The target is a thioesterase domain-containing protein from Aspergillus, or possibly one domain of it.

Target sequence: MHQAASRVSSLNDDGKFTSQRTDGPGKGHDHRPGPLLQCLLEGYQPTIRPHRLGRELEAVLQLSRRQQMCYYEGKLFGGYLTFLLDQILADCCKPAVTAYLHTDFARPIAPHETIHLRAWPEKIEGRKVFLRGAIQVSADHGHGMVDAVQARALFIRSKSHNATHA

Starting binder sequence: MKKEYKFTIKFKYEGGKEGEITLNVSPGMSDEELKELYEKMVKAVDPNSILLGISLEVNEDYDEEDLLKSKNIVYMLIIKLEYKIYNN

All structures here are computed, and every effect on binding comes from a calculated assessment of the interface, not from an experiment.

The first variant introduces E14D and K69E into the starting binder. E14, in strand 1, has no stable target contact, and K69, in helix 2, only grazes target H31. The variant scores above the start and becomes the template, the best design so far and the base for further mutations. The binder shifts, and E69 forms a salt bridge with target R21 while D14 stays free. The charge reversal may account for the gain, although it is not tested alone.

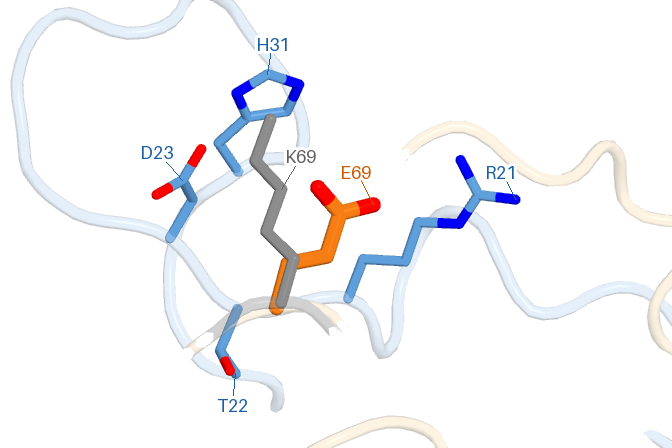
K69E with target R21, T22, D23 and H31; close-ups show the old side chain in gray, the new in orange and target residues in blue. Throughout, dashed lines are the polar contacts of just the one model drawn; some don't hold up in repeat predictions, and the text doesn't count them.

E65Y and L68Y replace two helix 2 residues that lack steady contacts in the template. The pair is predicted to improve binding and is carried forward as the new template. Y68 hydrogen-bonds to target Q87, which leucine's side chain cannot do, while Y65 finds no lasting partner. In the adjusted pose, binder K12 also gains a salt bridge with target D104. Either new bond could contribute.

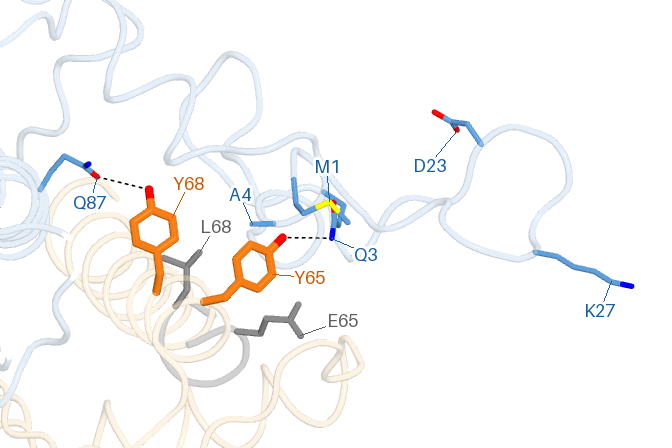
L68Y and E65Y with target M1, Q3, A4, D23, K27 and Q87.

L52F alters a strand 3 residue whose backbone pairs with target F105, and I79L a helix 2 residue resting on target G79 and Y80. This variant scores below the template. F52 pairs with target T103 instead, and L79 keeps only the Y80 contact. Altered strand pairing or a looser helix fit could be responsible.

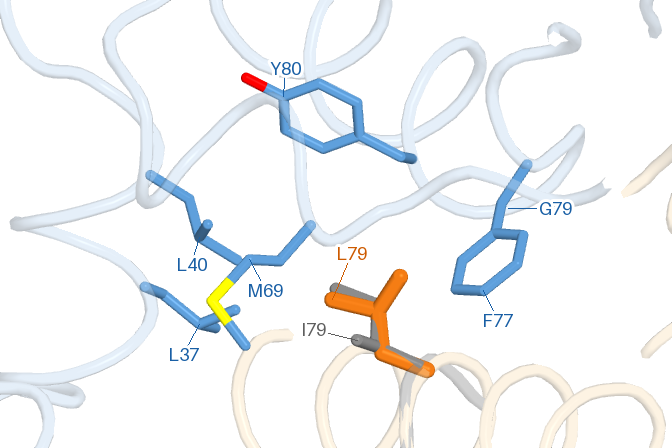
I79L with target L37, L40, M69, F77, G79 and Y80.

E82Q and Y83F lie late in helix 2. Both original residues lean on target F77, and E82 also packs on target G78 and hydrogen-bonds to the backbone of G78 and G79. The variant comes out far behind in the prediction. Q82 bonds instead to the backbone of target M69 and Y71, and F83 moves onto M69. A carboxylate suits the backbone NH groups at the start of a target helix, so a neutral amide plausibly weakens this anchor.

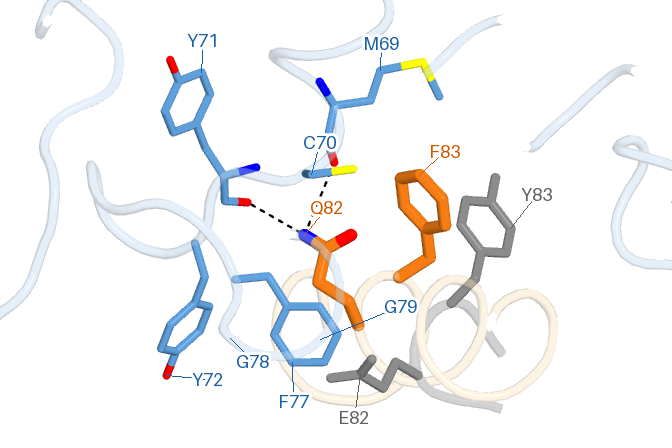
E82Q and Y83F with target M69, C70, Y71, Y72, F77, G78 and G79.

The next variant combines L52Y, at the backbone pairing with target F105, and N72V, where helix 2 brushes target L37 and F83. It scores about level with the template, which is retained. Y52 preserves the pairing, and V72 packs against L37 without evident net benefit. An aromatic ring at position 52 therefore need not disturb the strand.

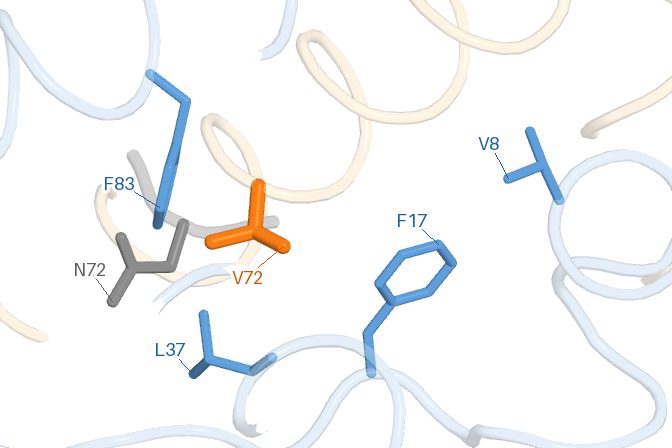
N72V with target V8, F17, L37 and F83.

K12N changes the salt-bridge partner of target D104, and E57M a strand 3 residue lying across target Y100 and H102. Predicted binding is essentially unchanged, and the template stays. N12 and M57 touch the target only lightly, suggesting that the original contacts are dispensable or offset by new ones elsewhere.

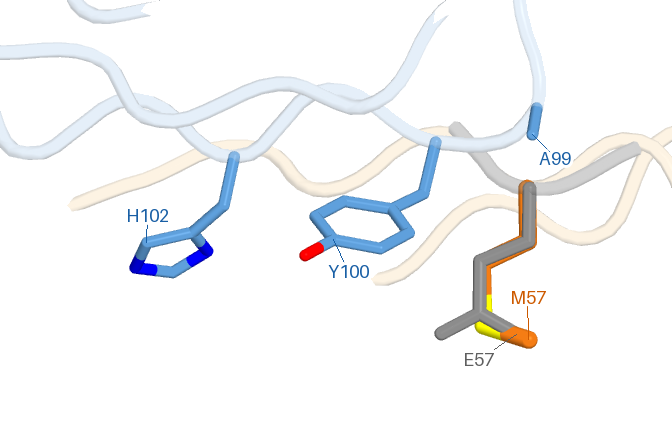
E57M with target A99, Y100 and H102.

E69P and M76L both fall in helix 2. E69 has no steady partner in the present template, whereas M76 sits against target F17 and L36. The combination is expected to hurt. L76 contacts target L11, L36 and L37, and P69 remains free. The binder moves and loses the contacts of E64 with target V97 and Y68 with target Q87, perhaps because proline distorts the helix.

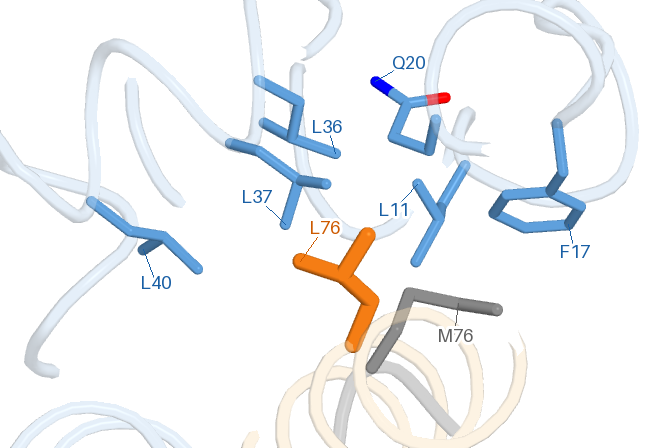
M76L with target L11, F17, Q20, L36, L37 and L40, the old binder overlaid on the new pose.

E69S changes the same free position, alongside K71E. Binder K71, also in helix 2, forms a salt bridge with target D86 and a hydrogen bond with target T98. The variant is predicted to impair binding severely. S69 reaches target V97, and E71 keeps a bond to T98 but loses D86. Placing an acid near that aspartate probably turns attraction into repulsion.

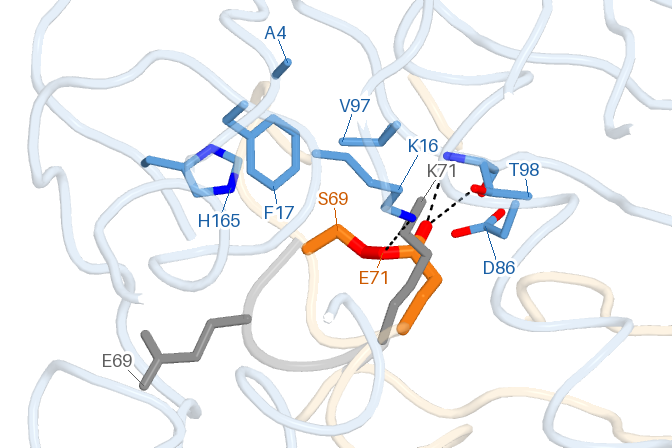
K71E and E69S with target A4, K16, F17, D86, V97, T98 and H165.

L56K affects a strand 3 residue paired with the backbone of target L101, and E82D shortens the acid bound to target G78 and G79. The variant scores far below the template. No reliable pose emerges, so its contacts cannot be read. Aspartate may fall short of the target backbone, or lysine may be ill suited to a leucine site.

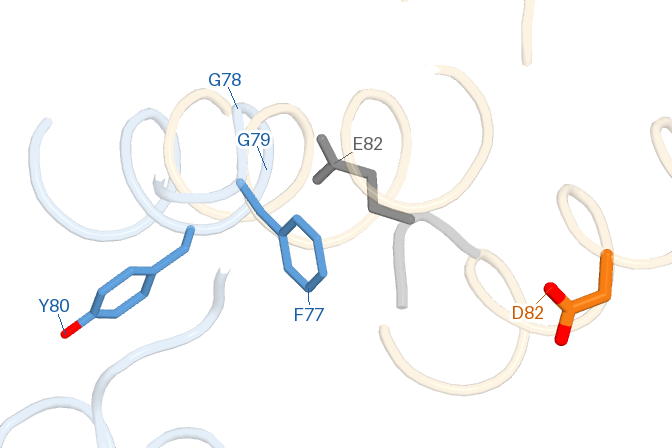
E82D with target F77, G78, G79 and Y80, the variant overlaid on the earlier pose.

L56E revisits the partner of target L101, together with Y68R at the hydrogen bond to target Q87. These mutations come out behind in the prediction. E56 now bonds to the backbone of target T98, and R68 merely skims target Q87 and A90. Strand 3 slips by two residues along the target, possibly because a charge at 56 disfavors the original alignment.

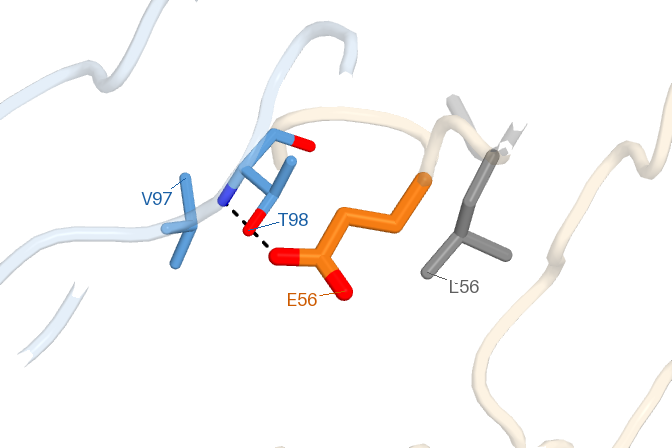
L56E with target V97 and T98, the old binder overlaid on the new pose.

E64R accompanies K71H. Binder E64, early in helix 2, packs on target P95 and V97 and hydrogen-bonds to target S158, while K71 engages target D86 and T98. The pair is expected to hurt. R64 has no stable contact, and H71 only rests on T98. Shorter and mostly uncharged, histidine seems a poor partner for D86, though the losses at 64 may matter as much.

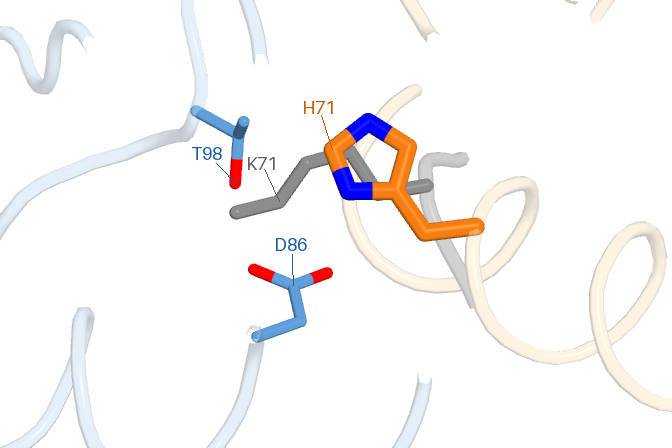
K71H with target D86 and T98.

E64P and Y83M change opposite ends of helix 2, where E64 meets target P95, V97 and S158 and Y83 meets target F77. The variant is predicted to impair binding. P64 retains only V97, whereas M83 keeps F77 and adds target L11. Loss of the S158 bond is one possible cause, and loss of the aromatic ring another.

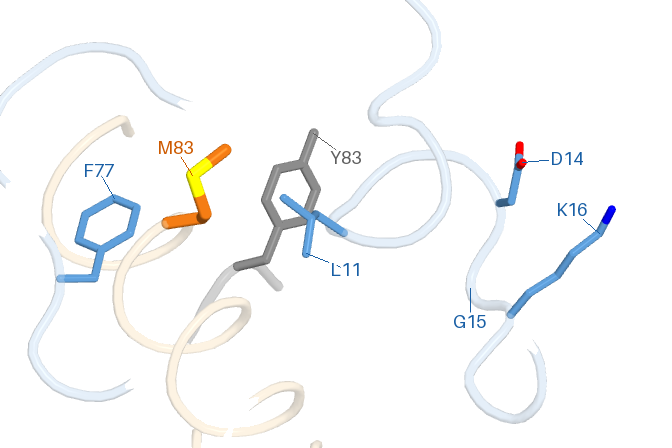
Y83M with target L11, D14, G15, K16 and F77.

Y65K and I73F replace helix 2 residues that make no persistent contact with the target. The variant falls far behind in the prediction. K65 grazes target H29, F73 stays free, and the bridge from binder K12 to target D104 disappears. Because K12N loses that bridge without net cost, the contacts do not explain so large a drop.

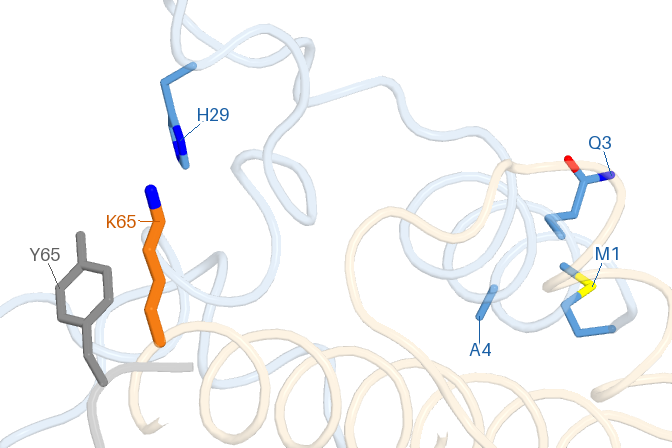
Y65K with target M1, Q3, A4 and H29.

E64M again changes the partner of target P95, V97 and S158, this time with Y86L, where the end of helix 2 lies on target Y71 and Y72. The result scores below the template. M64 packs on target A96 and V97, and L86 moves to target F77. Hydrophobic contact apparently fails to replace the S158 bond, the aromatic packing, or both.

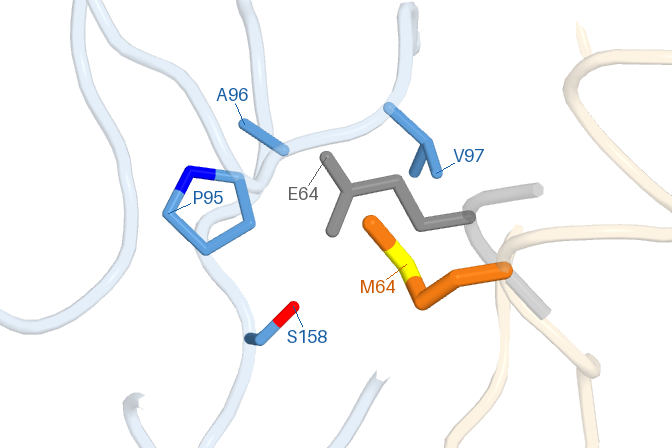
E64M with target P95, A96, V97 and S158.

I54N is paired with E69V. In strand 3, I54 packs on target G78 and F105 and shares backbone bonds with target T103; E69 has no regular contact. The mutations are expected to hurt greatly. V69 stays free, while N54 loses the packing and pairs with target L101, another two-residue slip. A hydrophobic side chain at 54 probably helps hold the strand in register.

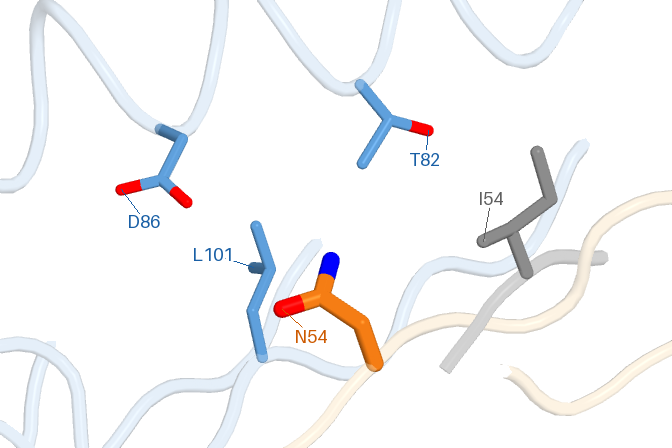
I54N with target T82, D86 and L101, the old binder overlaid on the new pose.

Y68K and E82N alter the residues bonded to target Q87 and to the backbone of target G78 and G79, respectively. The variant scores far below the template. K68 has no steady partner, and N82 retains only packing on target F77. Asparagine likely lacks the reach and charge needed here, consistent with the other replacements of E82, although Y68K may share the blame.

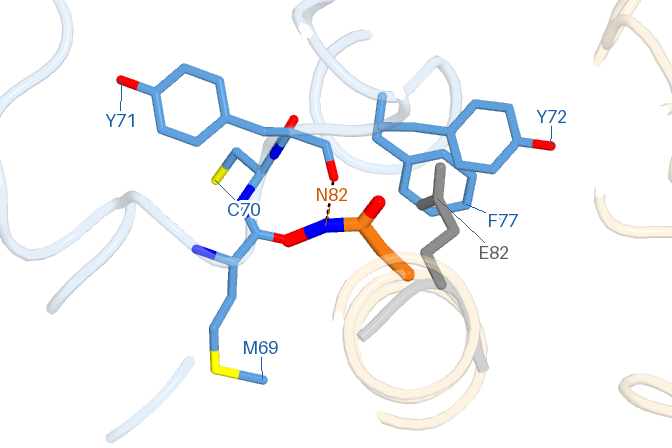
E82N with target M69, C70, Y71, Y72 and F77, the old binder overlaid on the new pose.

Y65H changes a residue without steady contacts, and Y75M a mid-helix residue that packs on target T82, F83 and D86 and hydrogen-bonds to D86. Together they are predicted to impair binding greatly. H65 stays free, and M75 keeps T82 and F83 but loses D86. The missing tyrosine hydroxyl is a plausible cause, yet both variants that replace Y65 fare very poorly, so that position may also contribute.

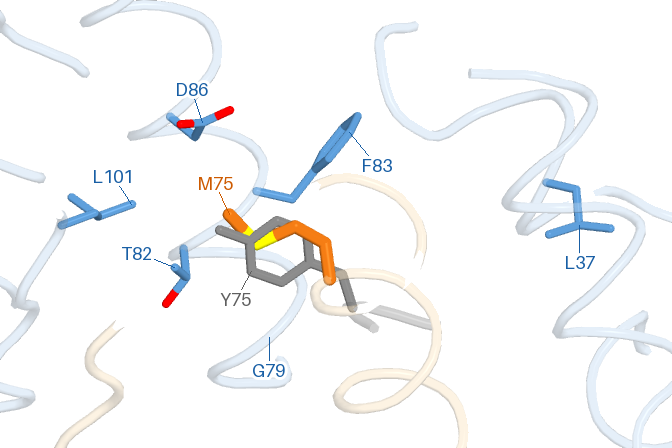
Y75M with target L37, G79, T82, F83, D86 and L101.

The best design overall is the second variant, which carries E14D, E65Y, L68Y and K69E. It scores far above the start, and its interface is predicted with confidence.

Final binder sequence: MKKEYKFTIKFKYDGGKEGEITLNVSPGMSDEELKELYEKMVKAVDPNSILLGISLEVNEDYDEYDLYESKNIVYMLIIKLEYKIYNN

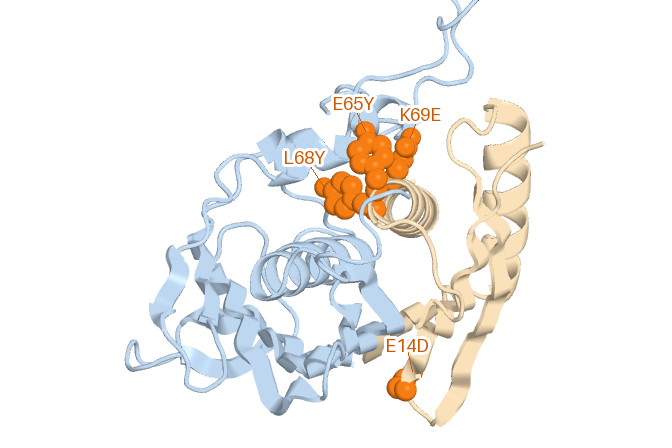
The final complex, with the target in pale blue, the binder in pale orange and side chains that differ from the start as orange spheres.

For this target, the predictions favor a binder that combines strand pairing with a closely packed helix, although the paired mutations make each individual assignment an inference. Binder residues 52 to 58 pair with the target strand from F105 to A99, and hydrophobic I54 and L56 appear to maintain the register. Along helix 2, the favored polar contacts are glutamate at 64 for target S158, tyrosine at 68 for target Q87, lysine at 71 and tyrosine at 75 for target D86, and glutamate at 82 for the backbone of target G78 and G79. Nonpolar M76 and I79 and aromatic Y83 and Y86 cover target F17, L36, Y80, F77, Y71 and Y72. Binder Y65 seems worth keeping despite its lack of steady contacts, while positions 12, 52, 57 and 72 show some tolerance. The predictions disfavor polar or charged residues at 54 and 56, an acid facing target D86, proline in helix 2, and any shortening or neutralization of binder E82.